Designing a minibinder for prefoldin subunit 2

The target is prefoldin subunit 2 from Nephilidae, possibly a single domain of it: MSEPTAQGKKFFQHSRQEIMKKFEKLRQSQRRLYADLANLEIQLQEHREVIRTLKSCNPSQKCFHSLSDILMGRNVQDMFPILLKEKDTLEKRLENLRKRIDEKSREVQDFQSTYNIRVISEQQT

The starting minibinder: SPPLSAALFFFLRNDIIFVFPLTDDIDEEIRQTRAALAVVERRHAELVRAAAEAGGDDPELARQIRATAQFIRNLRQLLAELEEERRRQ

Structure prediction before any mutation:
Amino acid sequence: MSEPTAQGKKFFQHSRQEIMKKFEKLRQSQRRLYADLANLEIQLQEHREVIRTLKSCNPSQKCFHSLSDILMGRNVQDMFPILLKEKDTLEKRLENLRKRIDEKSREVQDFQSTYNIRVISEQQT
Amino acid sequence: SPPLSAALFFFLRNDIIFVFPLTDDIDEEIRQTRAALAVVERRHAELVRAAAEAGGDDPELARQIRATAQFIRNLRQLLAELEEERRRQ
Repeated sequence: MSEPTAQGKKFFQHSRQEIMKKFEKLRQSQRRLYADLANLEIQLQEHREVIRTLKSCNPSQKCFHSLSDILMGRNVQDMFPILLKEKDTLEKRLENLRKRIDEKSREVQDFQSTYNIRVISEQQT
Repeated sequence: SPPLSAALFFFLRNDIIFVFPLTDDIDEEIRQTRAALAVVERRHAELVRAAAEAGGDDPELARQIRATAQFIRNLRQLLAELEEERRRQ
């Protein structure tokens, strides 16, 4: 156990248990952000595939979309602006999420350096 | 290449898209809509079963259950409209 910090911190001592608990909360937050990223990447790829496939469909074919009113007659041509808007929204959310992940990763690394924490899973390869 | 004209399903994470086959035959439209409804009903039942086995706390399964339930309602409404249209022919 290293000594309490000598750098004049306002709070003089934290137990090693409190430090590791706080670190685990940071890691949990990091894991959630990566899970959100994976989900957004899947949604974005799905939209790209739908858009590509619909480009090869007859534009007059009727289409139904569960998030829109199915009672309104729609065709493939009408679906494109809806899907493109959804894709743009997903791309913006993905960019924002990547920034948050970068910030969280730096926060985790800074915490590890400050308290000299070694992550057991990093022993792999 | 020629445009596709067959029925297509897209089961997305938050959405279902169904592309209806190009046809002038109301009986064929009704048949295809019933087939689509059966597919989505089967998917919904599978999702409900999976959620029960997971203890009911999986937010991804809950979202998919809601999406398939909404799509079932929409397909039932479409089917009712098609059947009314056929009676008027």

All structures and binding effects here are predictions rather than measurements, and they may be mistaken.

Problem: What does I16→L/L75→N, in the binder's second strand and second helix, do to the starting design?

Solution: The pair is predicted to weaken binding greatly, and no reliable bound arrangement emerges. Binder I16 originally hydrogen-bonds through its backbone to target S66, while binder L75 has no consistent target contact. Leucine may suit the strand less well, or polar asparagine may unsettle the binder's fold, but the effects cannot be separated. The start remains the working design.

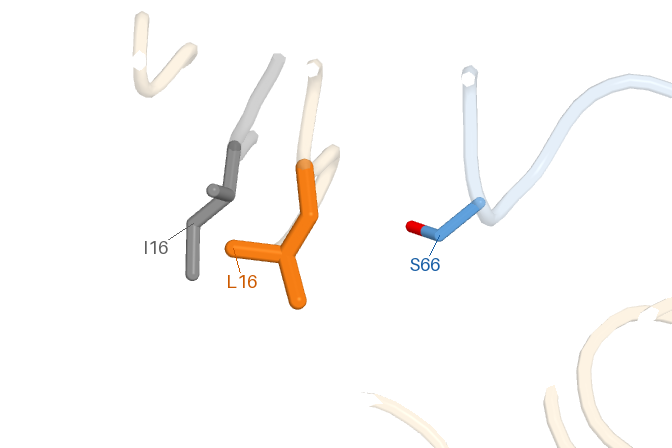
I16→L beside target S66, with the old side chain gray, the new one orange and the target's residues blue. In every panel, a dashed line is a polar contact in that particular model; the text goes by what most predictions agree on, which may be fewer bonds.

Problem: How does F20→V, just past the binder's second strand, fare?

Solution: Predicted binding is essentially unchanged. Valine preserves the backbone hydrogen bonds to target Q61 and K62, still rests against K62 and adds target F64. Binder N74 also meets target L71. The aromatic ring seems dispensable, but the new contacts bring no clear benefit, so F20 stays.

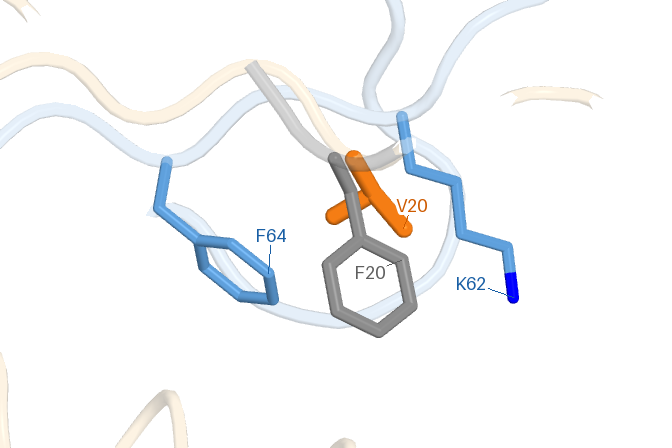
F20→V with target K62 and F64.

Problem: Does A6→Q, in the binder's N-terminal loop, make a difference?

Solution: This design is expected to bind about as well as the working design. Alanine's backbone hydrogen bond to target Q61 gives way to a glancing contact, which suggests that the bond contributes little. The substitution is set aside.

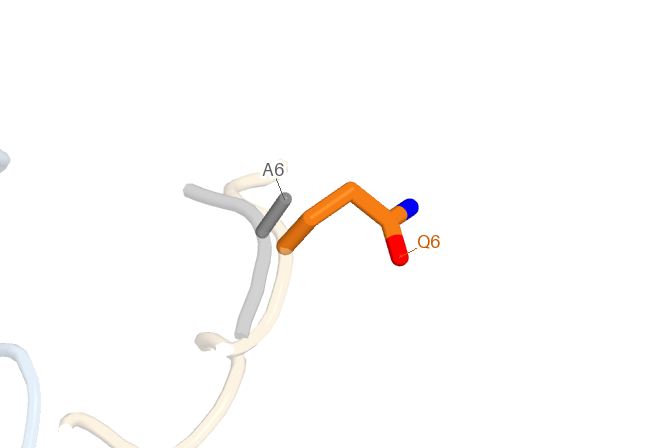
A6→Q, with no target residue near enough to draw.

Problem: What follows from R13→T/A67→Q, in the turn between the binder's strands and in its second helix?

Solution: The result is expected to be a stronger binder and becomes the working design. Arginine hydrogen-bonds to target N39 and lies against I42 and Q43. Threonine gives up N39 and I42, keeps Q43 and the backbone bond to target E46, and adds a side-chain hydrogen bond to E46. Binder position 67 only grazes target S66 in either form, while binder L78 gains contact with target L71. A short hydroxyl side chain plausibly suits the nearby carboxylate, though neither substitution is tested alone.

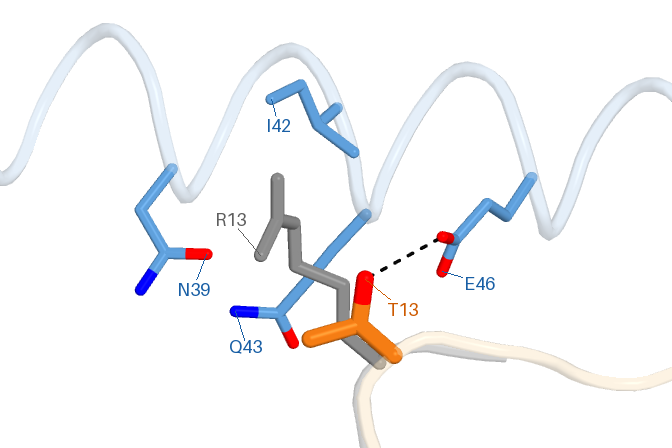
R13→T among target N39, I42, Q43 and E46.

Problem: What happens when L4→W/N14→F puts aromatic rings in the binder's N-terminal loop and turn?

Solution: Binding is predicted to weaken, and the pair is dropped. Binder L4 makes backbone hydrogen bonds with target S56 and N58 and touches S56 and C57. Tryptophan holds none of these, and binder P3, S5 and A6 lose their contacts too. Phenylalanine lies against target Q43 but cannot reproduce asparagine's hydrogen bond to it. Either loss could matter, and new contacts from binder I16 and L78 to target S66 and F64, respectively, apparently fail to compensate.

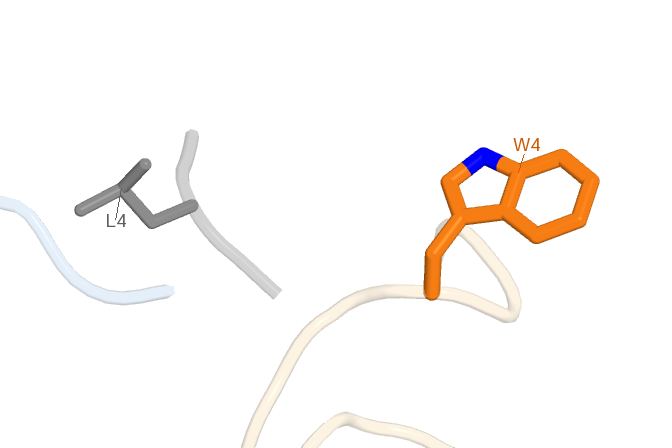
L4→W, with the old binder overlaid on the new pose and no target residue in drawing range.

Problem: How does the binder respond to F10→T/L22→V, in its first strand and the loop after its second?

Solution: It is expected to be a much weaker binder, with no dependable placement on the target. In the working design, F10 covers target V50, T53 and L54, and L22 lies against target S60 and Q61. Both replacements are smaller, and threonine is polar, so lost nonpolar surface is a possible cause at either site. Neither is kept.

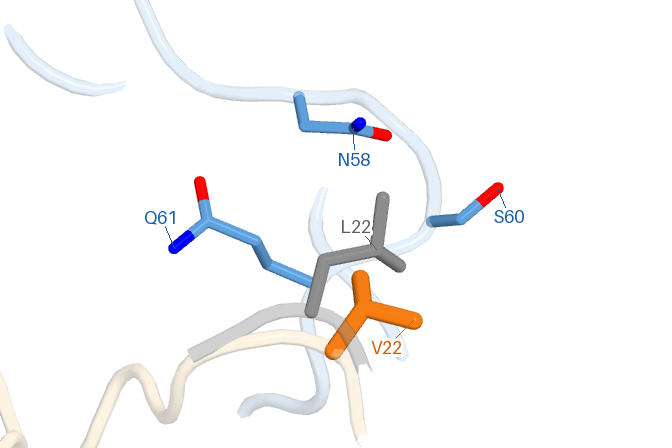
L22→V near target N58, S60 and Q61.

Problem: What is the effect of S5→D, which adds a negative charge to the binder's N-terminal loop?

Solution: Little changes in predicted binding. Serine's backbone hydrogen bond to target Q61 disappears, aspartate finds no lasting partner, and binder L22 loses touch with target S60. These contacts appear to carry little weight. The working design retains S5.

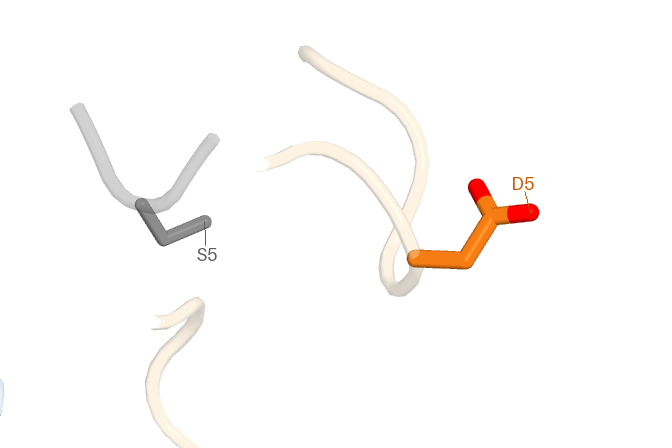
S5→D, with the old binder superposed on the new pose and no target residue close enough to show.

Problem: What comes of L12→V in the binder's first strand?

Solution: This substitution is predicted to weaken binding sharply, so leucine stays. L12 sits against E46 and V50 on the target's helix, whereas the valine design cannot be placed with confidence. Valine is also nonpolar, but it is shorter and branches closer to the backbone, suggesting that this site depends on leucine's reach and shape.

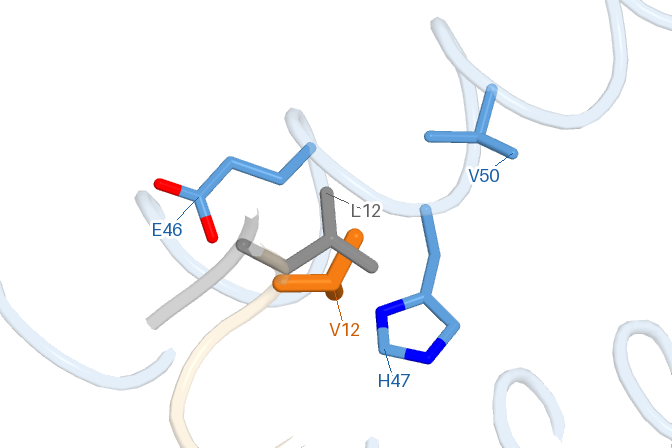
L12→V facing target E46, H47 and V50.

Problem: How does I17→W, in the binder's second strand, compare with the working design?

Solution: It is expected to be a far weaker binder and is discarded. Isoleucine rests against H65 on the target's strand. With tryptophan there is no trustworthy model of the complex, so the cause is uncertain, but its large double ring may crowd the space where the binder and target strands pair.

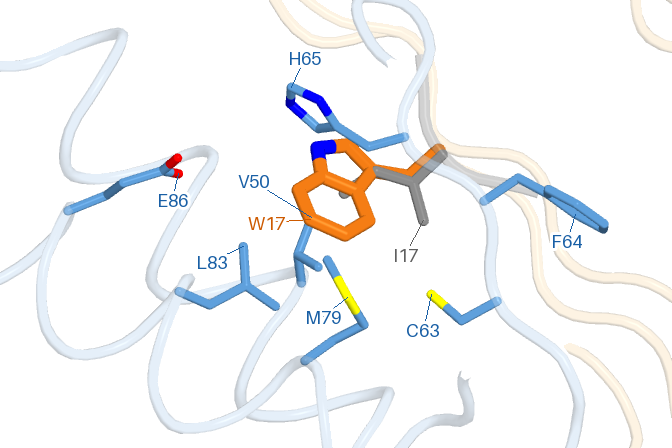
I17→W amid target V50, C63, F64, H65, M79, L83 and E86.

Problem: What about L12→M/L75→K, in the binder's first strand and second helix?

Solution: Together they are predicted to weaken binding severely, leaving no convincing bound arrangement. In the working design, L12 touches target E46 and V50, and L75 now touches target F64. Flexible methionine may not reproduce leucine's branched shape, and lysine brings a charge into nonpolar surroundings. Either could be responsible, and both leucines remain.

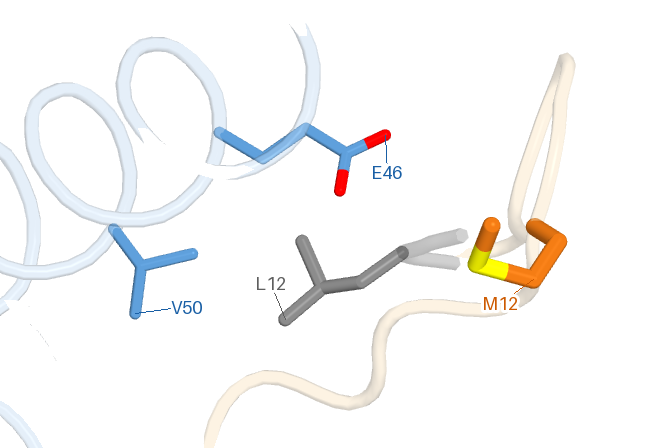
L12→M with target E46 and V50, the variant overlaid on the earlier design's pose.

Problem: Does L4→F, alone in the binder's N-terminal loop, alter the prediction?

Solution: Binding is expected to stay about level, and L4 is retained. Phenylalanine loses leucine's contacts with target S56, C57 and N58, while binder L78 picks up target F64. Those loop contacts therefore look expendable. This casts some suspicion on N14→F in the earlier pair, although tryptophan and phenylalanine need not behave alike at position 4.

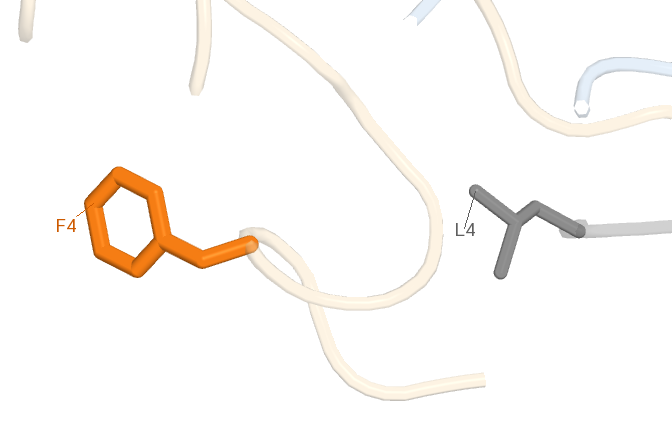
L4→F, with the old binder laid over the new pose and no target residue near enough to appear.

Problem: What does F18→V do in the binder's second strand?

Solution: It is predicted to strengthen binding and joins the working design. Valine keeps the backbone pairing with target F64 and also nestles against that residue, as binder L78 now does. Valine favors strands, and its compact shape may let the target's ring settle closer. The gain comes even though binder P3 lets go of target N58 and binder L4 of target S56.

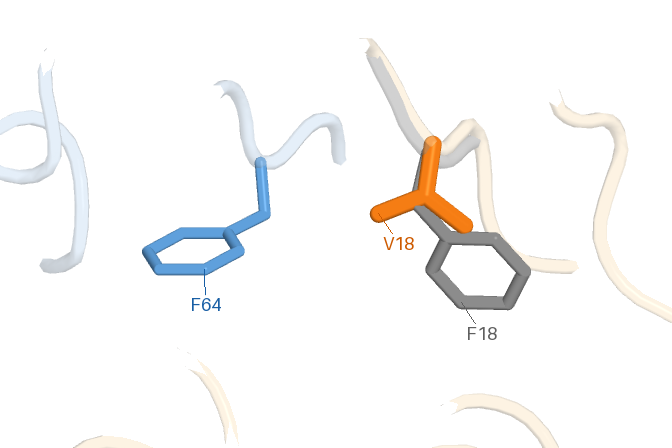
F18→V next to target F64.

Problem: How does L75→I, an exchange of isomers in the binder's second helix, turn out?

Solution: No real change in binding is predicted, so L75 stays. Leucine touches target F64, whereas isoleucine has no persistent target contact. That contact seems optional. If the earlier asparagine and lysine did harm here, their polarity is a likelier reason than its loss.

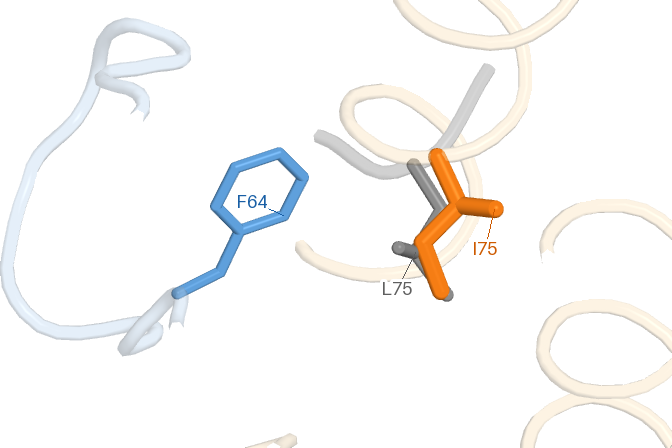
L75→I shown with target F64.

Problem: What results from N74→I, one position earlier in the same helix?

Solution: This design is expected to be a stronger binder and takes over as the working design. Asparagine lies against target F64, while isoleucine instead meets target S66 and I70. Binder Q77 also gains contact with I70. Replacing a polar amide with hydrocarbon probably helps the helix cover this nonpolar target side chain.

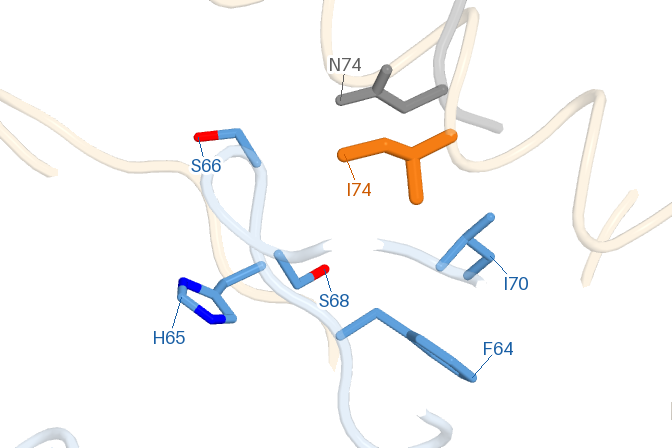
N74→I with target F64, H65, S66, S68 and I70.

Problem: How does F10→L, in the binder's first strand, affect the design?

Solution: Predicted binding holds steady. Leucine covers target V50 and T53 just as phenylalanine does, and binder I17 gains contact with target M79. A sizeable nonpolar side chain seems sufficient here, with or without a ring. The working design keeps F10.

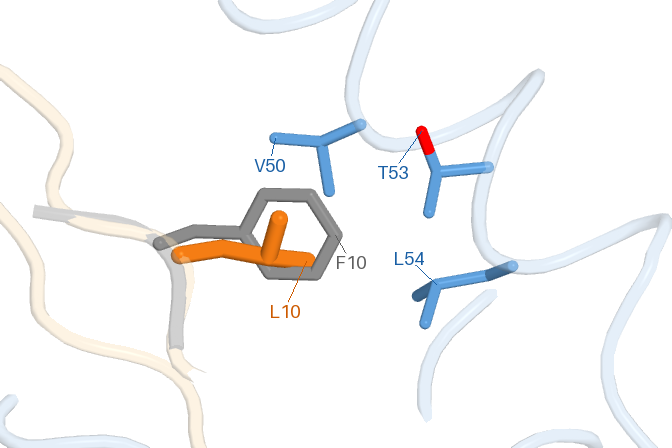
F10→L against target V50, T53 and L54.

Problem: What happens with D15→Y, at the start of the binder's second strand?

Solution: The substitution is predicted to weaken binding and is not adopted. Aspartate hydrogen-bonds to target H65 and to both the side chain and backbone of S66, and touches L67, although it sits near the like charge of target E86. Tyrosine removes that repulsion, hydrogen-bonds to target H47 and E86, and contacts H65, L67 and L83. However, aspartate's bonds vanish, and binder I74 and Q77 lose target I70. The short polar network may position the binder better than tyrosine's broader contact does.

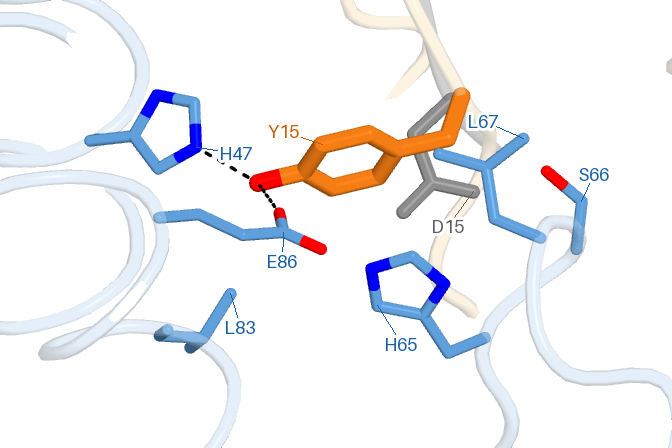
D15→Y among target H47, H65, S66, L67, L83 and E86.

Problem: Where does F71→W, in the binder's second helix, lead?

Solution: A weaker binder is expected, so F71 remains. Phenylalanine spans target F64, H65 and S66, but tryptophan misses S66. Binder D15, V18 and I74 also lose their packing against target L67, F64 and S66, respectively. The larger ring may nudge neighboring side chains away from the target.

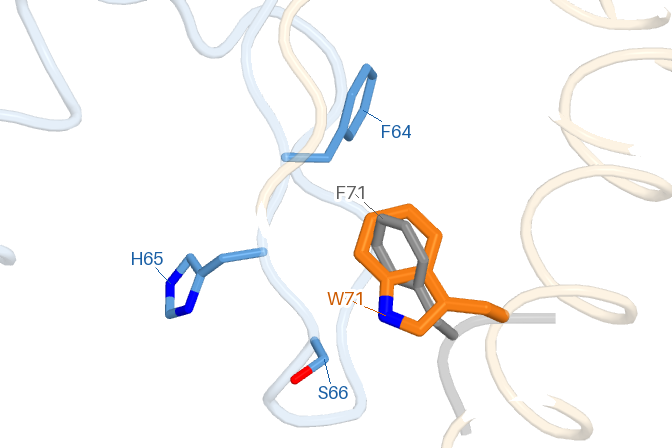
F71→W alongside target F64, H65 and S66.

Problem: What does the charge reversal E81→R do, farther along the binder's second helix?

Solution: It leaves predicted binding much as it is. Glutamate only brushes target L71, and arginine only brushes target I70 and L71. Neither finds a charged partner, which may explain the indifference at this edge of the interface. E81 is kept.

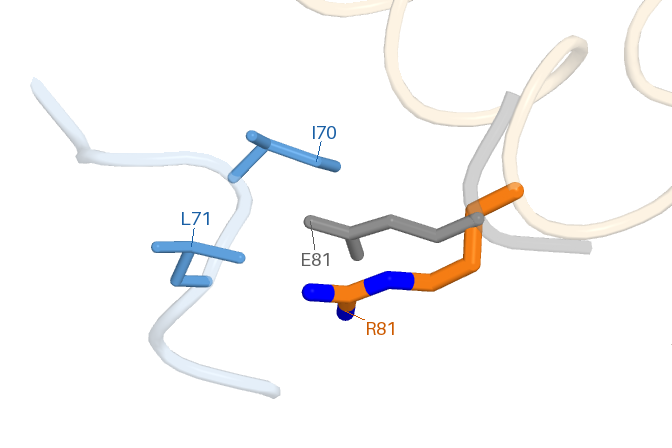
E81→R near target I70 and L71.

Problem: How does L12→Y, in the binder's first strand, perform?

Solution: It is predicted to weaken binding markedly, and the working design stands. Leucine rests on target E46 and V50, whereas tyrosine reaches target N39 and I42, hydrogen-bonding to N39 and, through its backbone, to E46. Binder F9 takes over target V50 and T53 from F10, binder F11 meets E46, and binder T13 loses its backbone bond to E46. The strand appears to shift to accommodate the ring, again suggesting a site fitted to leucine.

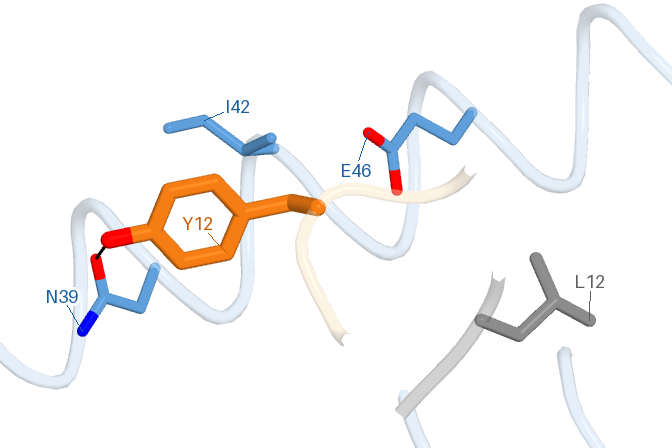
L12→Y with target N39, I42 and E46, the old binder overlaid on the new pose.

The best design overall carries R13→T/F18→V/A67→Q/N74→I. It is expected to be a much stronger binder than the start, and its interface is modelled with confidence.

Its sequence: SPPLSAALFFFLTNDIIVVFPLTDDIDEEIRQTRAALAVVERRHAELVRAAAEAGGDDPELARQIRQTAQFIRILRQLLAELEEERRRQ

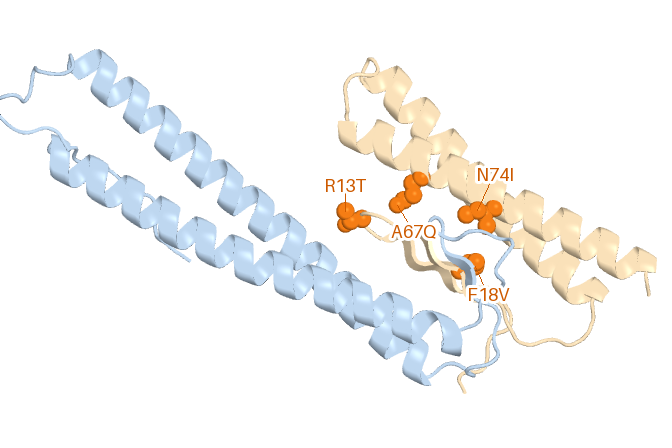
The whole final complex, with the target pale blue, the binder pale orange and the side chains that differ from the start as orange spheres.

The predictions favor a binder that pairs its backbone at positions 16, 18 and 20 with target S66, F64 and K62. Compact branched side chains suit this strand, with isoleucine preferred to tryptophan at 17 and valine to phenylalanine at 18. At binder position 15, they favor an aspartate bonded to target H65 and S66 over tyrosine, despite the nearby negative charge.

Against the target's helix, they favor leucine at binder position 12 and either phenylalanine or leucine at 10, together covering target E46, V50 and T53. The best design's turn has small polar residues, T13 and N14, bonded to target E46 and Q43, though the evidence for both comes from paired substitutions. On the binder's second helix, phenylalanine at 71 and isoleucine at 74 are favored for covering target F64 through S66, and I70.

The predictions argue against reshaping binder L12, adding bulk at 15, 17 or 71 and, less certainly, placing polar residues at 10 or 75. Single substitutions in the binder's N-terminal loop or at position 81 make little predicted difference, so the favored approach is to preserve the strand pairing and fit the side chains closely around it.